Mutating a nanobody against an Escherichia coli NAD(P)-dependent oxidoreductase

Target, the oxidoreductase or possibly one domain of it: GYWGESHGCELQGKRIGLVGYGNIGKILAKRLSGFDVELLAFDKQPDYQVADKAGVQFVSIEDIFMQSHVIIVLLPFSSGLENFISHKYLSMMRNGALIINVARGKLLD

Starting nanobody (VHH), the binder: QVQLVESGGGLVQAGGSLRLSCAASGSISGIDTMGWYRQAPGKQRELVAAINNRGNILYADSVKGRFTLSRDNAKNTVYLQMNSLKPEDTAVYYCNVITWRIYWGQGTQVTVSS

Here is the predicted structure of the unmutated complex.
């Protein structure tokens, strides 16, 4: 409907945080760079060259959770990453922020 | 549209203190997170401290124990008390406010002399 069509413009002016900047993260950032958004990423091994081309700024994980309107978790599954996205980080999220978890649920507390 | 008015920057000797304030006005409905970033010449902008409307506070490791962030929700104002200042704290400090959009202040210079 009419009001539903305005949801497509809700990304404009928003900050999107990517937790993980591997192959999927890079593809997603490239696709999102076509929108009027600020892109943040966290990765233990940042690929600065690819990020720079996509307009992605690397920041701390805390920065992503406190500052993002949309958080996309793209970390690969690993037993060493259980509860990496802890209750503390989740409690820092802004009201109404959206978290999209494409990793298995073990990464979220 | 949100307008941000920053104040409190300046020149101070090492070991001294400054208090920054940032008042938000205009379309202030839905303000969630307020805080401060800083940028020294040749460096990326970095978080200093941020507070959400539930009282969760995040500090950069480099300022913990020396800086205190507080928020007056009735005035939509955030304050940064900076104690025990060091020359490496020298930077332009930017107010940051997050609503459904991101807003930045114009920046205020903080210079800490030895």
């Amino acid at each position: 409907g009419y009001w539903g069509e305005s949801h497509g413009c809700e990304l404009q002016g928003k900050r999107i945080g990517l937790v993980g900047y591997g192959n999927i993260g890079k593809i997603l950032a490239k696709r999102l760079s076509g929108f009027d958004v600020e892109l943040l990423a966290f990765d233990k091994q940042p690929d600065y060259q690819v990020a720079d081309k996509a307009g992605v700024q690397f920041v701390s994980i805390e920065d992503i959770f406190m500052q993002s309107h949309v958080i996309i978790v793209l970390l690969p599954f690993s037993s060493g990453l259980e509860n990496f996205i802890s209750h503390k980080y989740l409690s820092m999220m802004r009201n109404g922020a959206l978290i999209i978890n494409v990793a298995r649920g073990k990464l979220l507390d | 549209q949100v307008q941000l008015v920053e104040s409190g920057g300046g020149l101070v000797q090492a070991g001294g203190s400054l208090r920054l304030s940032c008042a938000a006005s205009g379309s202030i409905s839905g303000i969630d997170t307020m805080g401060w970033y800083r940028q020294a010449p040749g460096k990326q902008r970095e978080l200093v401290a941020a507070i959400n409307n539930r009282g969760n506070i995040l500090y950069a490791d480099s300022v913990k124990g020396r800086f205190t962030l507080s928020r007056d929700n009735a005035k939509n104002t955030v304050y940064l008390q900076m104690n025990s200042l060091k020359p490496e704290d020298t930077a332009v400090y930017y107010c940051n406010v997050i609503t459904w959009r991101i807003y930045w202040g114009q920046g205020t210079q903080v210079t800490v002399s030895s």

The site combined helical residues (E62, M66, Q67), loops (K14, H69, M93 to N95) and the strand residue R15. At the start, binder D32 in CDR1 formed a salt bridge with target R94, CDR2 met E62, M66, M93 and N95, and CDR3 lay along K14, R15, E38, Q67, H69 and R94. Numbering is sequential along each chain, not by an antibody scheme.

Nothing was measured in the lab: both structures and outcomes came from a computer model. Every mutation was in the binder, and each design was compared with its parent, the best design up to that point.

Design 1. D32->R, N56->G and I102->D made binding less likely, by the model. No reliable pose emerged. In the parent, D32 paired with target R94, N56 only grazed the target, and I102 rested against target K14, R15, E38 and H69. Placing arginine opposite arginine, or burying an aspartate, could each be costly, but the mutations were not separated.

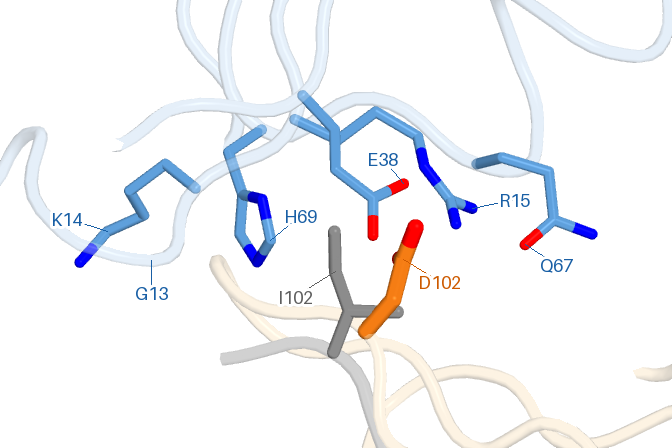
I102->D laid onto the parent's pose, with the old side chain gray, the new one orange and target residues, including K14, R15, E38 and H69, blue. Each close-up shows one of several predicted models, with close polar atoms joined by dashes; only those that persist from model to model count as bonds in the text.

Design 2. L58->V raised the predicted affinity. The pose shifted, and this CDR2 position moved from target E62 and M66 to K88 and M92. Binder framework residues joined in, Y37 against target D63 and L47 against E62 and M66, while CDR3 gave up some contact with H69. The shorter side chain may have let the nanobody settle differently. This design became the parent.

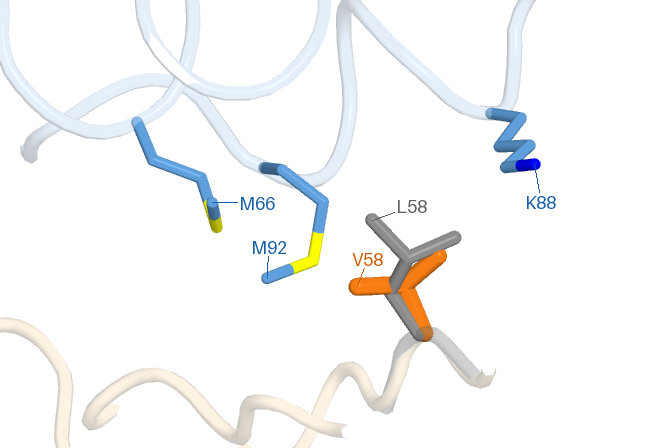
L58->V near target M66, K88 and M92, with the old binder laid onto the new pose.

Design 3. With N52->I, V58->F and I98->D, predicted affinity was far lower. The model could not place the binder with confidence. Isoleucine could not keep N52's side-chain hydrogen bond to the target S91 backbone, phenylalanine added bulk beside target K88 and M92, and aspartate brought charge where I98 had touched target M66. Any of these might have been responsible.

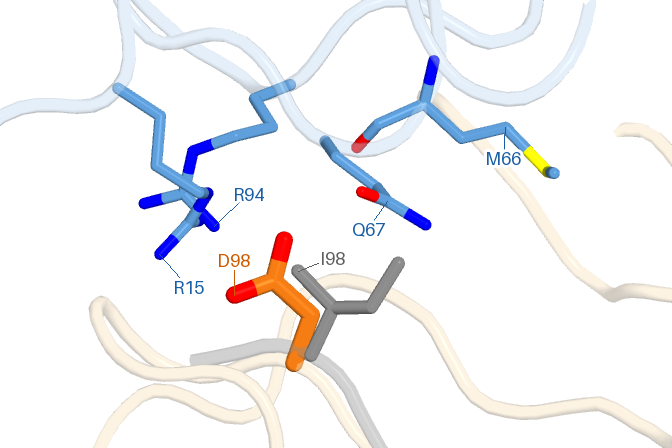
I98->D laid onto the parent's pose, near target R15, M66, Q67 and R94.

Design 4. I57->M with I102->L gave a lower predicted affinity. Position 57 stayed at the margin. In a shifted pose, L102 traded target Q67 for E38 and H69, kept R15, and made a backbone hydrogen bond with G13. Binder Y37 left target D63 for Q67, and L47 lost E62. The new contacts apparently did not make up for the old ones.

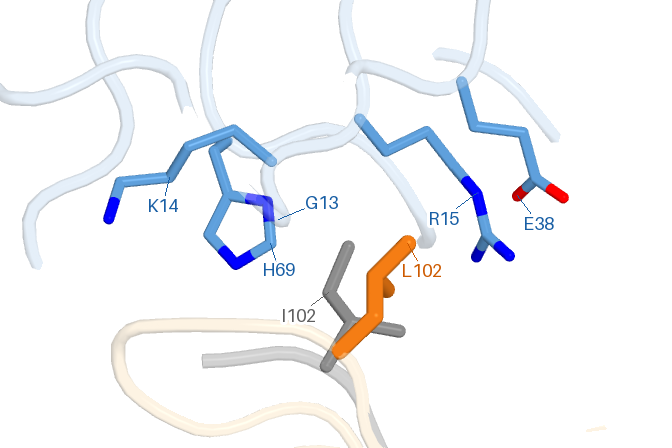
I102->L near target G13, R15, E38 and H69, with the old binder laid onto the new pose.

Design 5. The pair I57->F and I102->F was less likely to bind, by the model. Its pose was too uncertain to read. Since I57 had only brushed target M92 while I102 sat against R15 and Q67, crowding by the ring at 102 was a plausible but unproven cause.

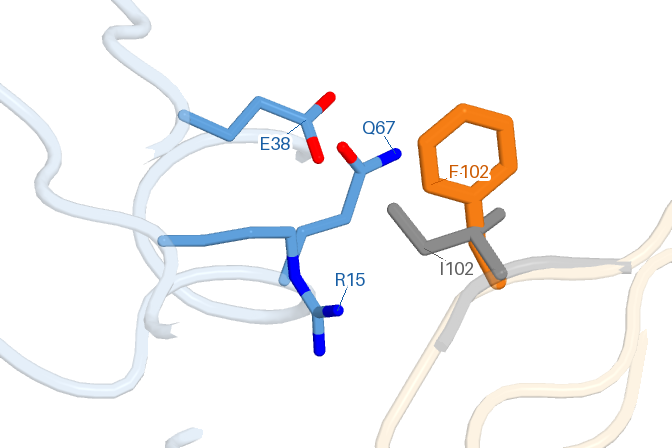
I102->F laid onto the parent's pose, near target R15, E38 and Q67.

Design 6. T33->W and R101->K brought a large rise in predicted affinity. In CDR1, T33 had hardly reached target M66, whereas W33 lay against M66 and M92 and hydrogen-bonded to the M92 backbone. Flexible methionines mould well around an aromatic ring, and the indole NH can donate a hydrogen bond. Binder R54 also gained a bond to the target S91 backbone, and W100 one to H69. Position 101 remained peripheral, so tryptophan was the likelier cause, though it was not tested alone. Both mutations were carried forward.

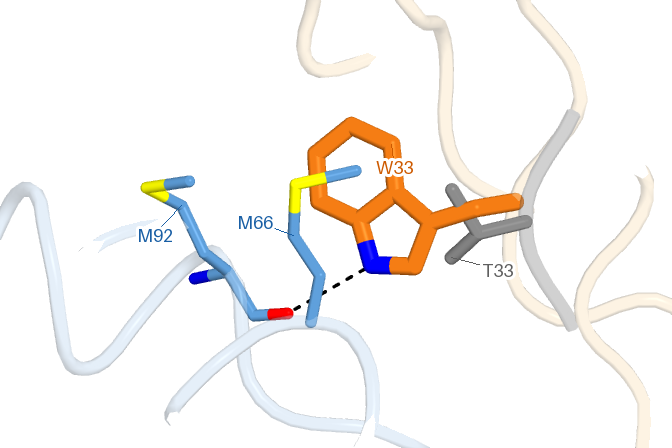
T33->W beside target M66 and M92.

Design 7. After I102->V, the nanobody was far less likely to bind, by the model. Valine still touched target R15 but no longer reached Q67, and binder D32 lost its hydrogen bond to the target N95 backbone. Removing a single carbon seemed to leave this CDR3 side chain too short to span its patch.

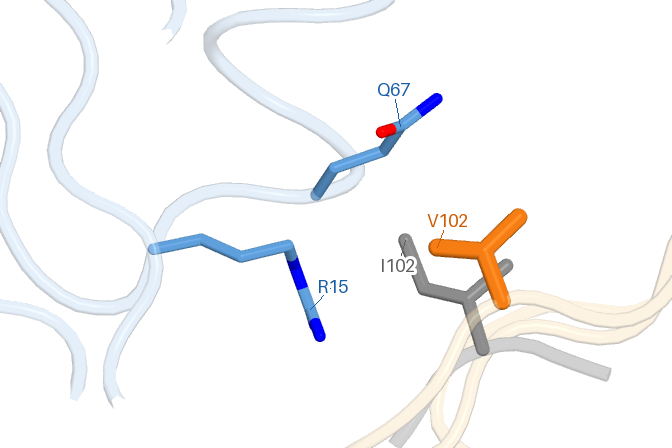
I102->V beside target R15 and Q67.

Design 8. I98->Q sharply lowered the predicted affinity. Isoleucine had nestled against target M66, while glutamine only skimmed M66, Q67 and R94. Next door in CDR3, T99 lost its backbone hydrogen bond to target R15. A nonpolar side chain here probably both covered the methionine and steadied the loop.

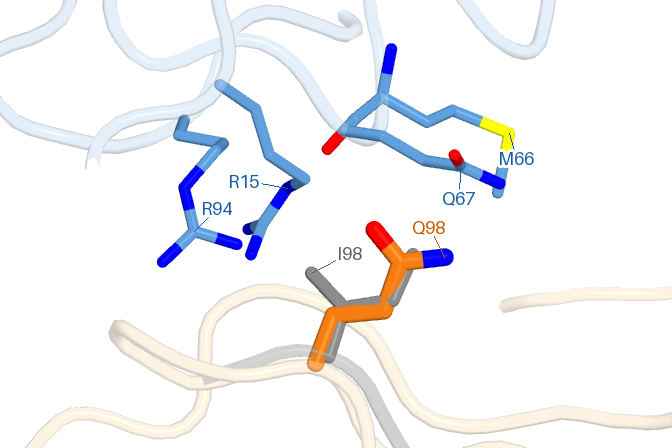
I98->Q among target R15, M66, Q67 and R94.

Design 9. G30->N, N53->S and T99->Q together made binding more likely, by the model. S53 in CDR2 hydrogen-bonded to target N95, which asparagine had merely approached. Position 30 had no lasting target contact before or after, and Q99 kept threonine's backbone bonds to target R15 and R94. Binder I98 extended its contact to target Q67 and R94. The serine hydroxyl offered the simplest explanation, but credit could not be divided, and all three mutations passed into the new parent.

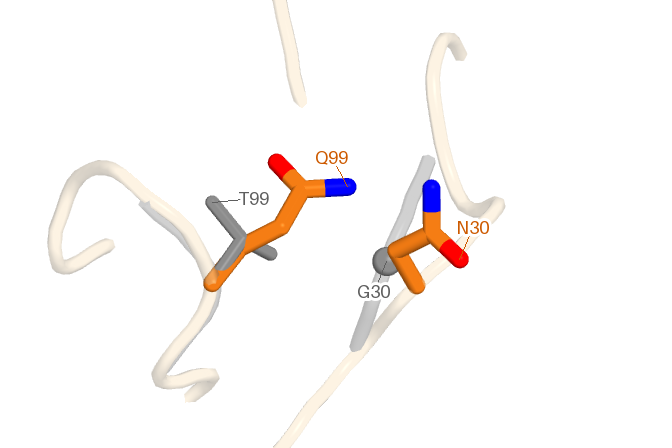
T99->Q and G30->N, with no target residue near enough to be drawn.

Design 10. For D32->N, S53->N and R54->P, predicted affinity fell steeply. Neutral N32 still hydrogen-bonded to target R94 but lost the salt bridge and the bond to the N95 backbone. N53 and P54 made no steady contact, erasing bonds to target N95 and the backbones of S91 and M93, and binder N56 lost S91 too. Proline has no hydrogen-bond donor and may have distorted CDR2, although the damage could have been shared.

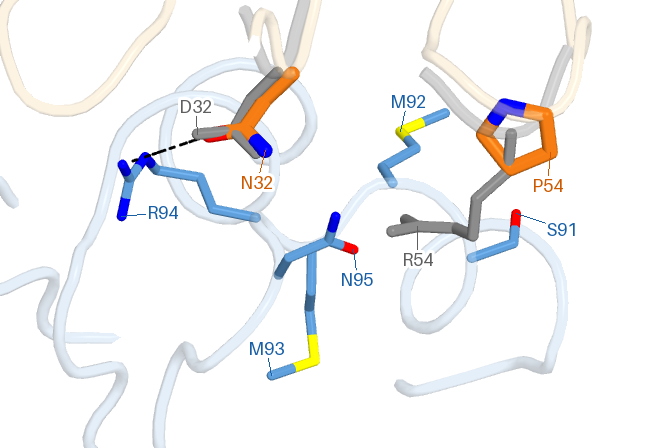
D32->N and R54->P beside the target stretch from S91 to N95.

Design 11. W100->Q and I102->L left the design less likely to bind, by the model. Q100 kept the backbone bond to target R15 but lost the one to H69, along with the ring's contact with K14 and H69. L102 touched target R15 and Q67 just as isoleucine had. The contacts therefore pointed to the missing tryptophan, though leucine had also appeared in the weaker-ranked design 4.

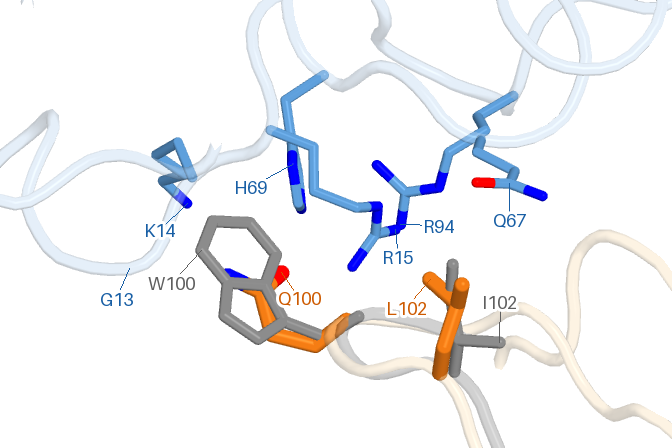
W100->Q and I102->L near target K14, R15, Q67 and H69.

Design 12. D32->K alone gave a much lower predicted affinity. The binder took a different pose, and K32 found no stable partner. Aspartate had supplied the salt bridge to target R94 and a hydrogen bond to the N95 backbone. Lysine probably failed because it both removed that pairing and faced R94 with a like charge.

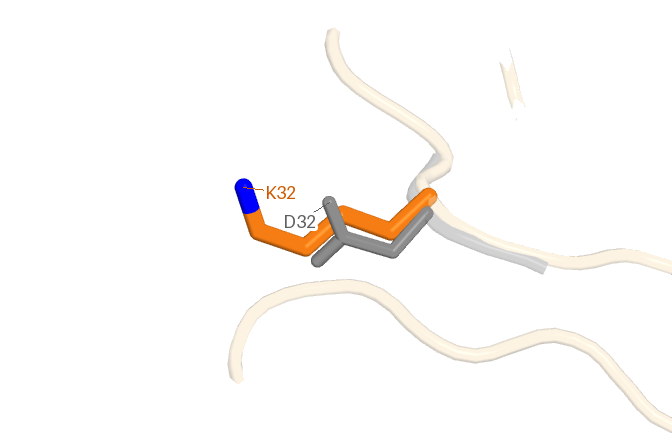
D32->K with the old binder laid onto the new pose and no target residue close enough to be drawn.

Design 13. N56->V left predicted affinity essentially unchanged. The hydrogen bond to the target S91 backbone gave way to a glancing contact. That bond was perhaps dispensable because binder N52 and R54 also held the same backbone. The parent, with N56, was kept.

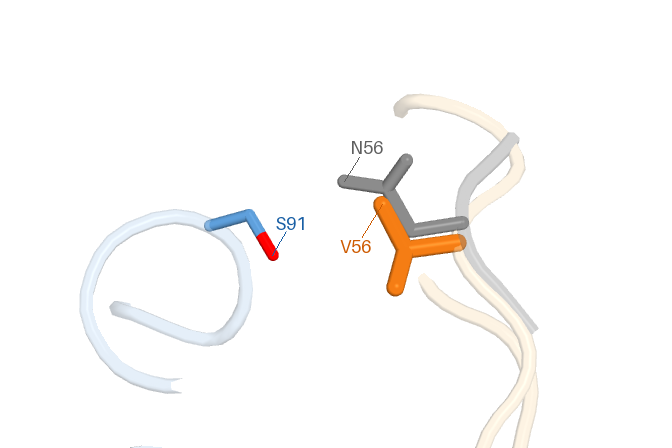
N56->V beside target S91.

Design 14. The combination of W33->S, Q99->T and W100->A was far less likely to bind, by the model. S33 lost target M92 and scarcely met M66, T99 lost its backbone bonds to R15 and R94, and A100 retained only the backbone bond to R15. Binder L47 and A50 gained contacts with target E62 and M66, but binder K64 came near the like-charged target K88. Losing both rings presumably stripped away much of the close fit.

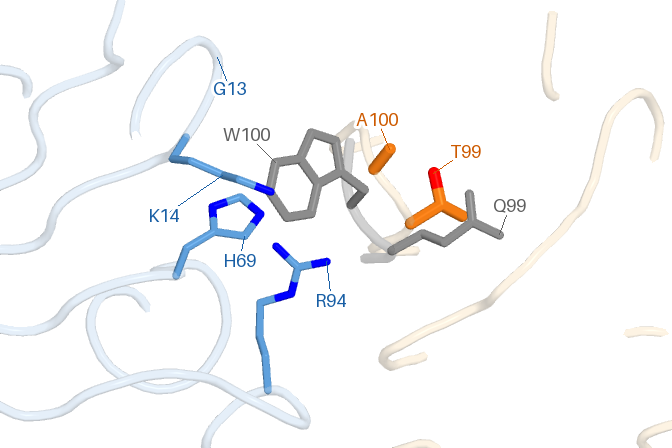
W100->A and Q99->T near target G13, K14, H69 and R94.

Design 15. With W33->V and I98->N, predicted affinity was much lower. V33 kept target M66 but lost M92. In a shifted pose, N98 left M66 and hydrogen-bonded to target H69, R94 and the Q67 backbone, while binder D32 lost its salt bridge and N52 its bond to target S91. The new hydrogen bonds apparently could not replace the nonpolar contacts and the charge pair.

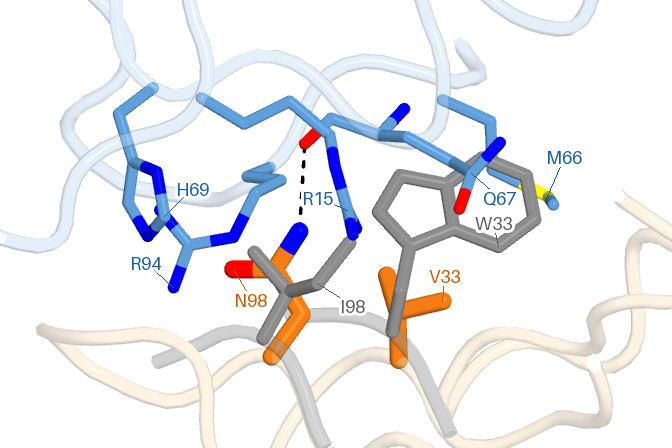
I98->N and W33->V near target M66, Q67, H69 and R94, with the old binder laid onto the new pose.

Design 16. Q99->T, W100->A and K101->R lowered the predicted affinity. T99 kept its backbone bond to target R94 but not R15, A100 only brushed the target, and position 101 stayed marginal. Binder I98 lost target Q67 and R94. The drop was milder than in design 14, which shared the mutations at 99 and 100, suggesting that keeping W33 mattered, although position 101 also differed.

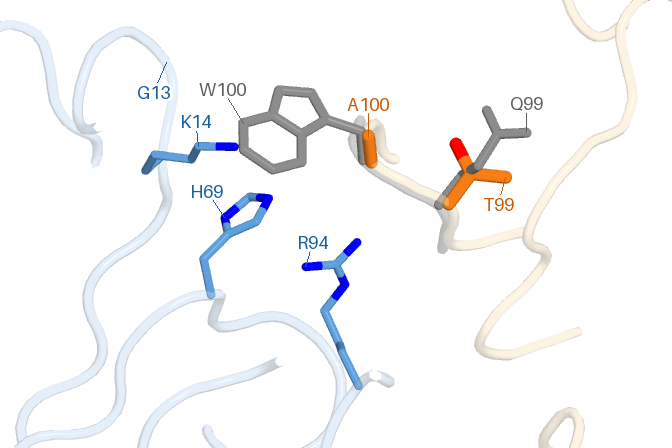
W100->A and Q99->T, with target G13, K14, H69 and R94 drawn.

Design 9 was the best overall, carrying G30->N, T33->W, N53->S, L58->V, T99->Q and R101->K. It was far more likely to bind than the start, by the model, and its interface was predicted with confidence.

Its sequence: QVQLVESGGGLVQAGGSLRLSCAASGSISNIDWMGWYRQAPGKQRELVAAINSRGNIVYADSVKGRFTLSRDNAKNTVYLQMNSLKPEDTAVYYCNVIQWKIYWGQGTQVTVSS

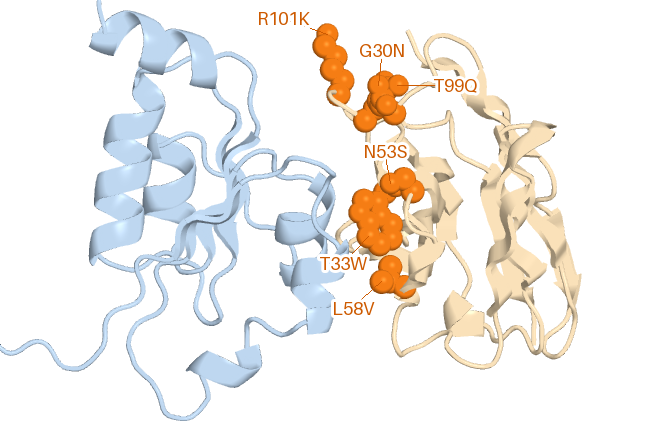
The whole final complex, with the target pale blue, the binder pale orange and side chains that differ from the start as orange spheres.

The predictions favored a binder that covered the target's methionines and held the polar groups around them. On the binder, that meant tryptophan at 33 against M66 and M92, isoleucine at 98 against M66, and a compact valine at 58 beside M92, with framework Y37 and L47 meeting the helix at D63 and M66. Acidic D32 answered target R94, while N52, S53 and R54 supplied hydrogen bonds along target S91 to N95. In CDR3, the backbone at 99 and 100 bonded to target R15, H69 and R94, with the W100 ring against K14 and H69 and I102 spanning R15 and Q67. Position 56 tolerated valine.

The clearest things to avoid, each shown by a single mutation, were a positive charge at 32, a polar side chain at 98 and a shortened one at 102. Combined mutations also argued against replacing either tryptophan or removing the hydrogen-bonding groups at 52 to 54.